Student: The target is an SMI1/KNR4 family protein from Streptomycetaceae, with this sequence: MGSVVRQRSWDEGGERGPMETIDEAGWERMGPEQRVRSVVALLTDRRDAAAPRALGLGVREIMEIERDQPGPVGAAYRSFLSLTGSGFGRFLVSSDVFYPLMLGLREAAEDLLSERAVPFRFTDADRVILMHQGARFDFLRGPEPDPEVWSFDEAGGDFAGPVATGASFTEWLRAAAERELRGV

The starting minibinder is: MTERRERYELKEEVWMDWLPPEGQKQLEAILNNSSLSIKEKLKEGHKLVRKYEKIDREERRSGRR

Computed backbone of the complex, before any changes:
């Protein structure tokens, strides 16, 4: 992408501005898969470091992920897996979120809850998608294309069980990507 | 399956870099146990890392760090 080329694809975005930030009005209009693509694009079009390479999964790996837990793989999460589910540079590298590390996370989360004597039980609508240091996990709840993220952190609220974050999966992913861009 | 092997190797490196020497020895024992499947190794790795995360958290609370 040349520095003099304006980003005028399907919207009237400025130069590379749309790739460094996501327009809120545009975001609101995007469907779940489009949102995931825009977040991935945000990370791949960085100017201050070598752009990370998004490594997606094929049908066989996604089927293995589907079989690993009963929770649905909705449109947003499926798009994430397809585009970058095998890895994305250092993005979320300290967490178990990429294939094959997310395999078995439901069992790991159940073990953590049991060890902390938390009476929470997963439903068949729940899919654990991230584990961090064995101490915190996130899961999706519901059959929606872009379901809400729930979180459990044994340091912050472990006796009360997992809590809804108020963020959809795509919002959760966007926040993680924006934090990566800021260096945190 | 190249991506799968690379991702495992990266996770092992991240865990090994984070763990203290005793934890590193325990992780090596898990990884070298040919009786464990890859999924079982990940499960045991998670348990190990959580054990040391709890120790690290308790040391921070006690002010010893």
């Amino acid at each position: 992408m040349g520095s003099v080329v304006r980003q005028r694809s399907w919207d009237e975005g400025g130069e590379r501005g749309p790739m460094e930030t996501i327009d809120e009005a545009g975001w609101e209009r995007m469907g779940p898969e489009q949102r995931v693509r825009s977040v991935v694009a945000l990370l791949t079009d960085r100017r201050d470091a070598a752009a990370p390479r998004a490594l997606g999964l094929g049908v066989r790996e996604i089927m293995e992920i589907e079989r690993d837990q009963p929770g649905p793989v909705g449109a947003a999460y499926r798009s994430f897996l397809s585009l970058t589910g095998s890895g994305f540079g250092r993005f979320l590298v300290s967490s178990d979120v990429f294939y094959p590390l997310m395999l078995g996370l439901r069992e790991a989360a159940e073990d953590l809850l049991s060890e902390r004597a938390v009476p929470f039980r997963f439903t068949d609508a729940d899919r654990v998608i991230l584990m961090h240091q064995g101490a915190r996990f996130d899961f999706l709840r519901g059959p929606e294309p872009d379901p809400e993220v729930w979180s459990f952190d044994e340091a912050g609220g472990d006796f009360a069980g997992p809590v809804a974050t108020g963020a959809s999966f795509t919002e959760w992913l966007r926040a993680a990507a924006e934090r990566e861009l800021r260096g945190v | 399956m190249t991506e799968r092997r690379e991702r495992y190797e990266l996770k092992e490196e991240v865990w090994m870099d984070w763990l203290p020497p005793e934890g590193q020895k325990q992780l090596e024992a898990i990884l070298n146990n040919s009786s464990l499947s890859i999924k079982e190794k990940l499960k045991e790795g998670h348990k190990l890392v959580r054990k040391y995360e709890k120790i690290d958290r308790e040391e921070r609370r006690s002010g010893r760090r």

Tutor: Every structure and outcome here is a computed prediction, and none is confirmed by experiment.

Student: The first step makes two binder edits, H46Y and R50V. What's the binding verdict?

Tutor: Unfavorable: weaker predicted binding. In the binder's third helix, H46 hydrogen-bonds to target D96. Binder R50 forms salt bridges with target E115 and E154 and hydrogen-bonds to the backbone of G134. The variant has no reliable pose, so its contacts are unknown, and the effects of the two edits can't be separated. The start stays the best design so far.

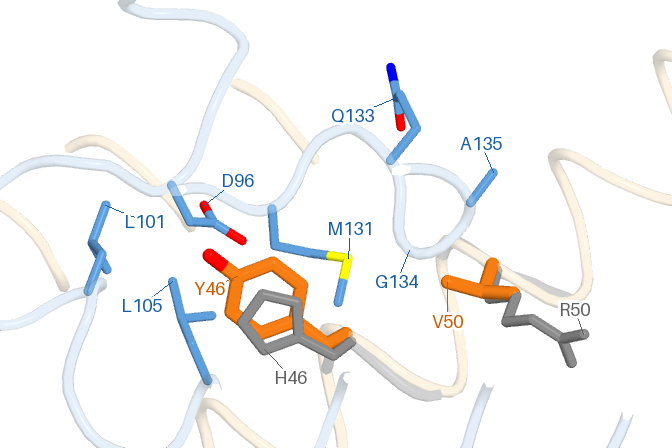
H46Y and R50V laid onto the earlier pose near target D96 and G134, with old side chains gray, new ones orange and target residues blue. The close-ups each come from a single predicted structure, whose polar contacts are dashed; the text counts only contacts that most of the models share.

Student: Does the R4E and R50G variant outperform the start?

Tutor: No, it is predicted to underperform. R4, in the binder's first helix, pairs with target E64 and hydrogen-bonds to Y99. Glutamate reverses that charge, while glycine removes the side chain at binder position 50. Either could hurt, but the variant can't be placed with confidence.

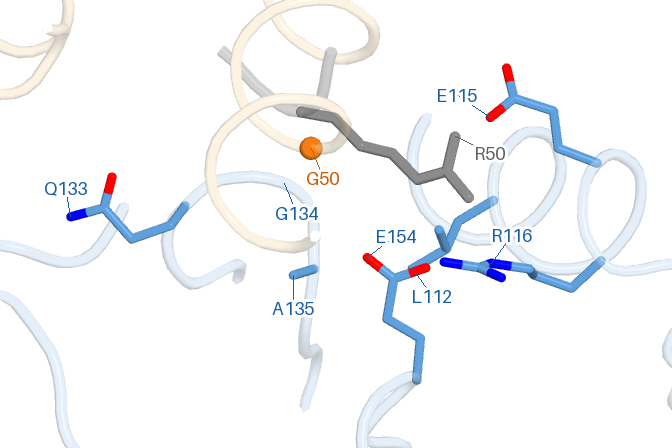
R50G near target E115, G134 and E154.

Student: Would ordering R50S alone give me a better binder?

Tutor: No, expect a worse one. Its pose is uncertain, but serine is presumably too short, and lacks the charge, to link target E115 and E154 as arginine does.

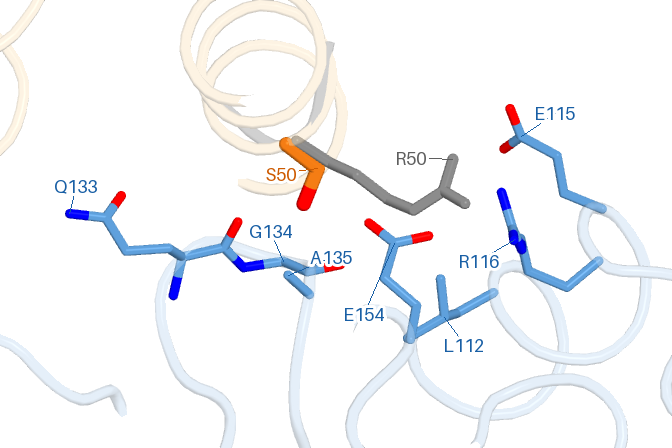
R50S laid onto the earlier pose near target E115, G134 and E154.

Student: What's the verdict on R57V?

Tutor: Unfavorable, with weaker modelled binding. R57, further along the binder's third helix, lies against target E154 and forms a salt bridge with it. No dependable pose emerges, though a short, branched valine probably cannot reach that patch.

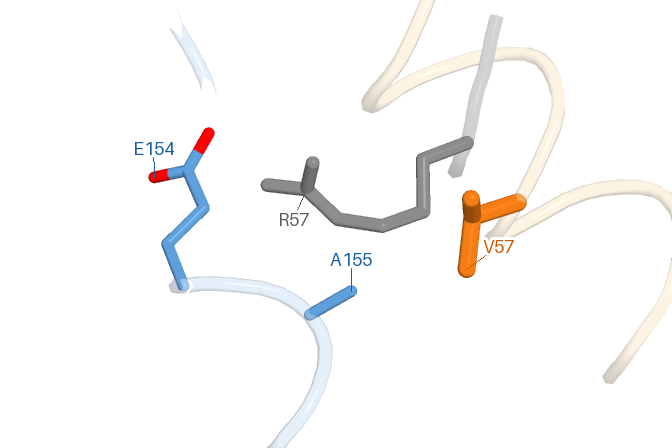
R57V near target E154 and A155.

Student: Does R50E outperform the best design so far?

Tutor: No, it underperforms in the prediction. It would put a negative charge between target E115 and E154. Repulsion is plausible, although there is no trustworthy pose to show it. Neutral serine also loses here, so removing arginine may be enough.

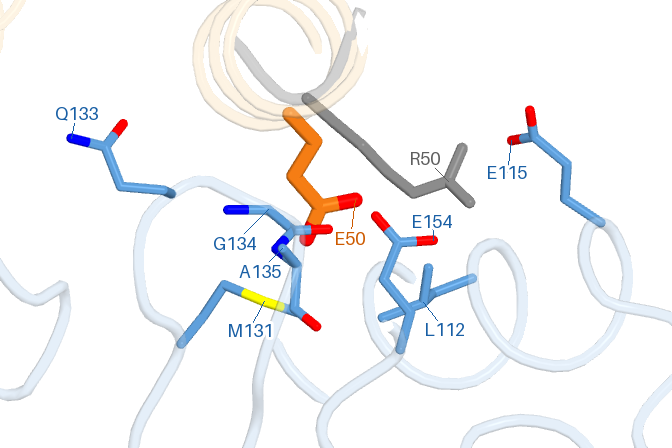
R50E laid onto the earlier pose near target E115 and E154.

Student: Would K39E give me a better binder than I have now?

Tutor: No, a worse one is predicted. K39, in the binder's third helix, forms a salt bridge with target D68. The variant's placement is unresolved, but the edit would turn an attractive pair into two neighboring acids.

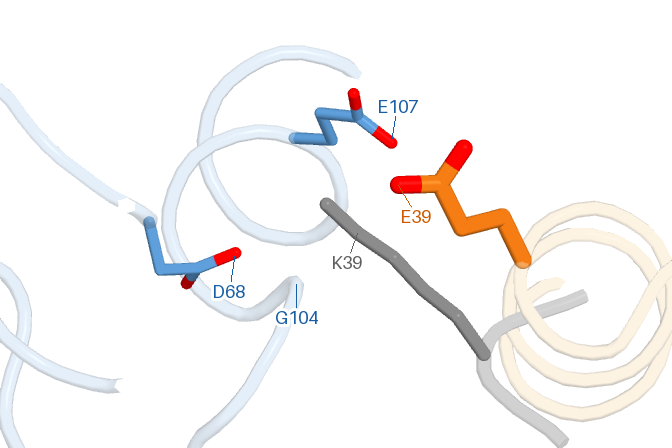
K39E laid onto the earlier pose near target D68 and E107.

Student: How does binding fare with R57D?

Tutor: It is computed to weaken. Aspartate is much shorter than arginine and shares the charge of target E154, so it is unlikely to preserve that contact. No clear pose is available to check this.

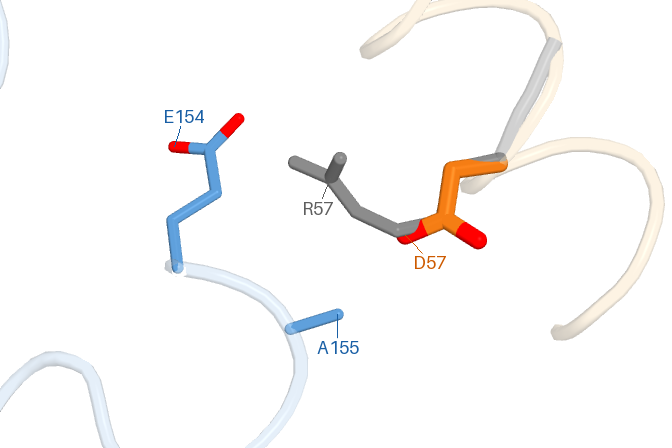
R57D laid onto the earlier pose near target E154 and A155.

Student: Does the neutral version, R57N, beat the best design so far?

Tutor: No, it is predicted to fall short, again without a settled pose. Repulsion alone therefore can't explain the losses at this position. Valine, aspartate and asparagine all lack both arginine's positive charge and its reach.

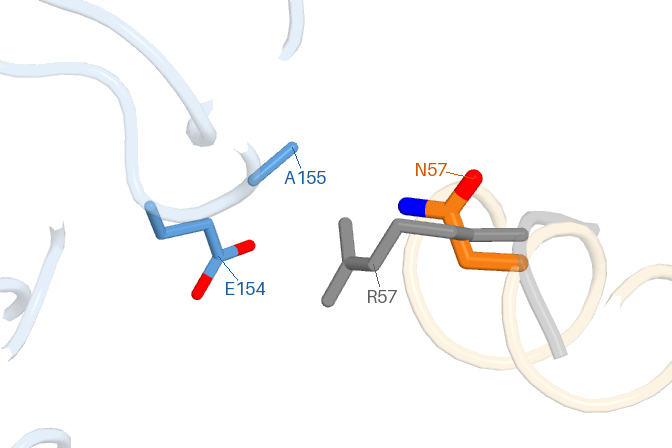
R57N laid onto the earlier pose near target E154 and A155.

Student: Would ordering W18F get me a better binder?

Tutor: No, an equivalent one by prediction. In the binder's first helix, either aromatic ring rests against target Q133, so the smaller one seems sufficient. Binder R4 loses its packing against target Y99, with little apparent cost. The edit isn't carried forward.

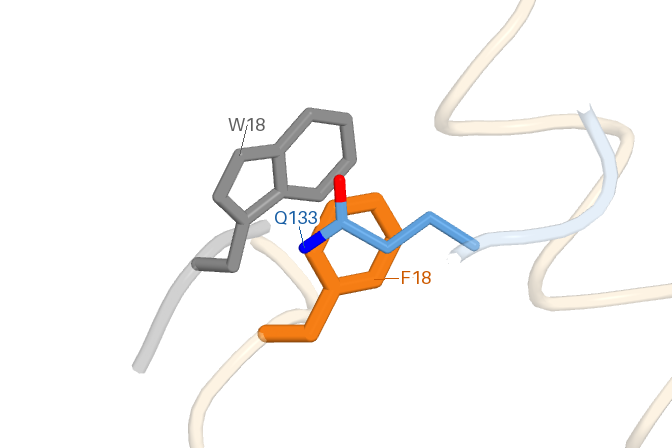
W18F near target Q133.

Student: What's the verdict on E3D with R57L?

Tutor: Indifferent: no real change in predicted binding. Binder E3 only grazes target S86, and D3 has no lasting contact. Binder L57 gives up target E154 and sits against A155, while binder R50 loses touch with target L112. Leucine may reach far enough to replace a salt bridge with nonpolar packing, though the paired edit leaves that uncertain. The start is still the best design so far.

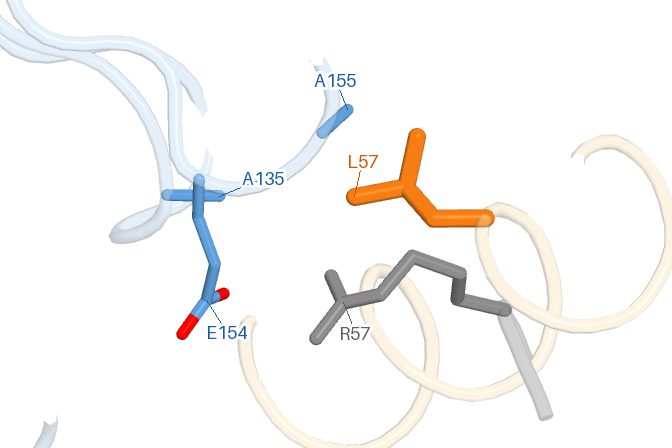
R57L near target A135, E154 and A155.

Student: Does the R7Q and K11I variant outperform it?

Tutor: Yes, by a large predicted margin. Both edits sit in the binder's first helix. R7 hydrogen-bonds to the backbone of target S86 and lies against F98, P100 and L101, whereas Q7 only brushes P100. Binder I11 gives up lysine's salt bridge with target D96 but keeps contact with L101.

The binder also shifts. Its L10 gains contact with target F98, its E13 with V93 and its V14 with L101, while its R4 leaves target Y99 and P100. Removing two long, charged side chains may let the helix settle onto this largely nonpolar patch, but neither edit can be credited alone. Both are carried forward.

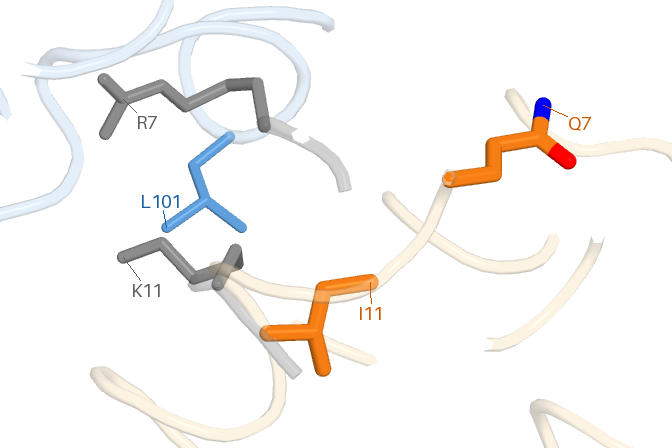
R7Q and K11I near target L101, with the old binder laid onto the new pose.

Student: Would adding L10M give me a better binder?

Tutor: Yes, a better one is predicted. At this first-helix position, methionine keeps leucine's contacts with target F98 and L101 and also reaches G87. Binder V14 gains target S95, while binder E13 loses V93. The longer, flexible side chain probably fits this surface more fully. With L10M added, this is the best design so far.

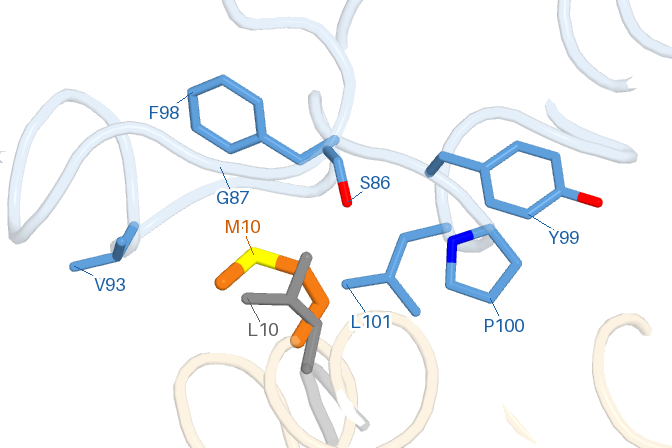
L10M near target G87, F98 and L101.

Student: What's the binding verdict on K43H with K54N?

Tutor: Unfavorable: predicted binding weakens. In the binder's third helix, K43 forms a salt bridge with target E107, and K54 with target E115. Binder H43 still hydrogen-bonds to E107, and binder N54 to target E115 and R116, but both salt bridges disappear. Binder W18 gains a hydrogen bond to target Q133, and binder R50 touches L112 again. These gains apparently don't repay the loss of positive charge on an acidic surface. Neither edit is kept.

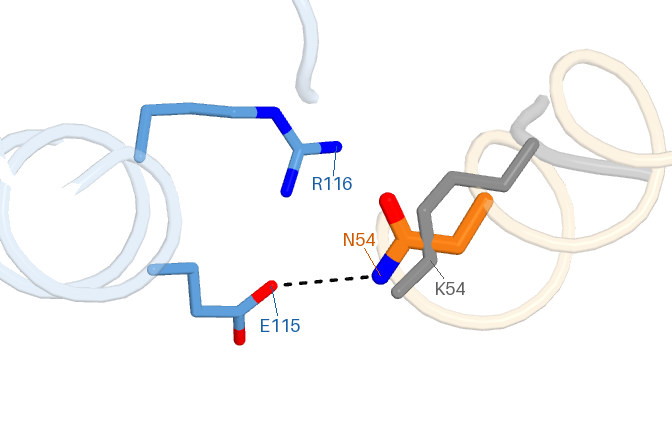
K54N near target E115 and R116.

Student: Does V14K with E53D outperform the best design so far?

Tutor: No, it is predicted to do far worse. V14, in the binder's first helix, nestles against target V93, S95 and L101. Lysine keeps L101, hydrogen-bonds to the backbone of the other two and pairs with target D96. In the third helix, shortening binder E53 keeps target Q133 but loses A135.

Although some packing is gained elsewhere, binder K43 loses its salt bridge with target E107, and binder H46 its hydrogen bond to the backbone of L103. Accommodating lysine may disturb the wider interface, but E53D could contribute too.

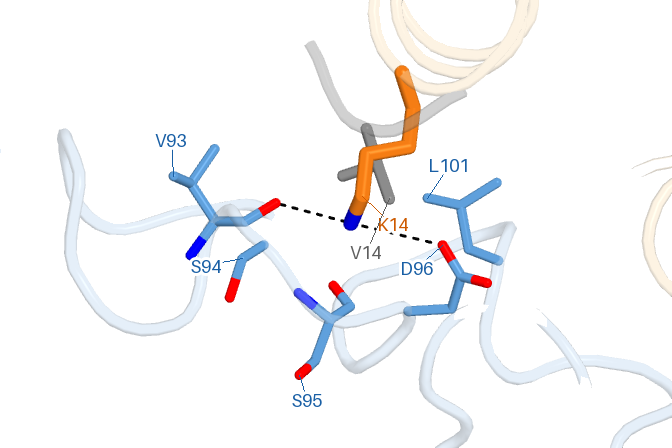
V14K near target V93, S95, D96 and L101.

Student: Would ordering H46Y with V49L improve on what I have?

Tutor: No, expect a much worse binder. Binder H46 now hydrogen-bonds to target D96 and the backbone of L101 and L103. Tyrosine keeps D96 and touches target L105, A108, M131 and G134, but loses those backbone bonds. Binder position 49 contacts target Q133 either way.

The pose moves, separating binder M10 from target F98, binder V14 from S95 and binder L42 from P100. The added bulk probably displaces the binder, though this step doesn't isolate either edit.

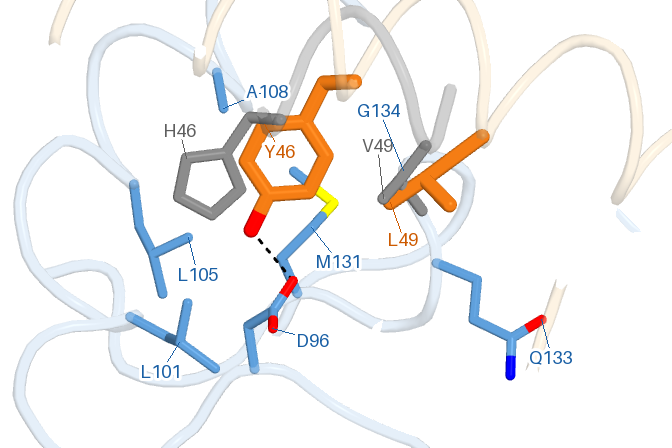
H46Y and V49L near target D96, L105, M131 and Q133.

Student: What's the verdict on E3P with V14I?

Tutor: Unfavorable, with weaker computed binding. Binder position 3 has no stable target contact before or after. Binder I14 keeps target V93 and L101 but loses S95, while binder H46 picks up L105. Even slightly more bulk may fit poorly at position 14, or proline may alter the start of the helix.

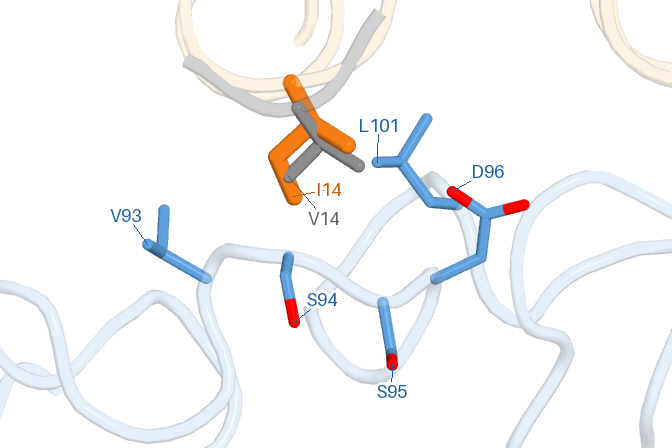
V14I near target V93, S95 and L101.

Student: Does E6V with V14L beat the best design so far?

Tutor: No, it falls far behind in the prediction. Neither residue at binder position 6 holds a target contact. Binder L14 retains target L101 but loses V93 and S95. Binder K43 also parts from target E107, though binder H46 gains L105. Leucine's shape seems a poor substitute for compact valine, but an effect of E6V can't be excluded.

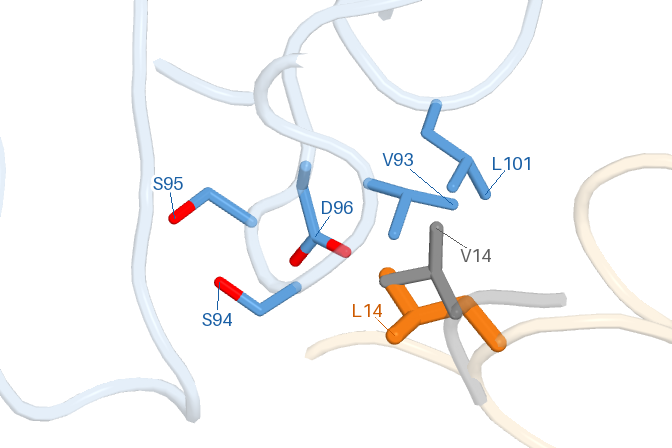
V14L near target V93, S95 and L101.

Student: Would V14N with W18T give me a better binder?

Tutor: No, a far worse one is predicted. Binder N14 hydrogen-bonds to target D96 and the backbone of V93 and S95, and still touches L101. However, binder T18 loses tryptophan's contact with target Q133, and binder H46 loses its hydrogen bond to D96. The new polar contacts may simply compete with an existing one, and the missing aromatic ring may also matter. Neither edit is kept.

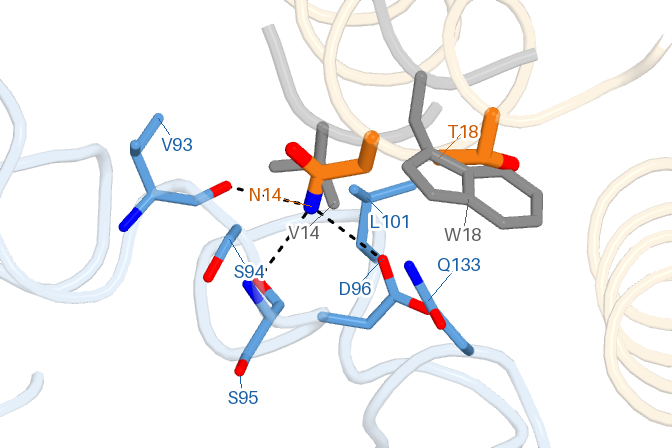
V14N and W18T near target V93, S95, D96 and Q133.

Student: Which design is best overall?

Tutor: The one carrying R7Q, L10M and K11I. It is predicted to bind far better than the start, with a confidently modelled interface. Its sequence is: MTERREQYEMIEEVWMDWLPPEGQKQLEAILNNSSLSIKEKLKEGHKLVRKYEKIDREERRSGRR

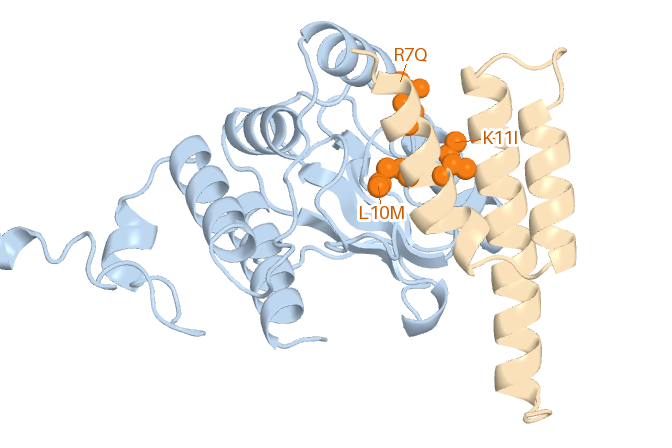
The final complex, with the target pale blue, the binder pale orange and the side chains that differ from the start as orange spheres.

Student: What does this target want from a binder?

Tutor: The predictions favor nonpolar side chains on the binder's first helix, facing target V93, F98 and L101: methionine at 10 and compact valine at 14. They prefer glutamine at 7 with isoleucine at 11 over the original positive pair. Binder W15 hydrogen-bonds to target D96, and an aromatic ring at binder position 18 covers Q133.

On the third helix, they favor histidine at 46, bonded to target D96 and nearby backbone, and positive side chains facing the target's acids. Binder K39 meets D68, K43 meets E107, R50 meets E115 and E154, and K54 meets E115. Binder R57 also meets E154, although leucine may be tolerated there.

They disfavor reversing the charge at binder position 39, replacing R50, or placing short side chains at 57. Variants with larger or polar residues at 14, or more bulk at 46 and 49, also lose, though that evidence comes from paired edits. Several of them gain contacts locally while losing others elsewhere, so judge each edit across the whole predicted interface.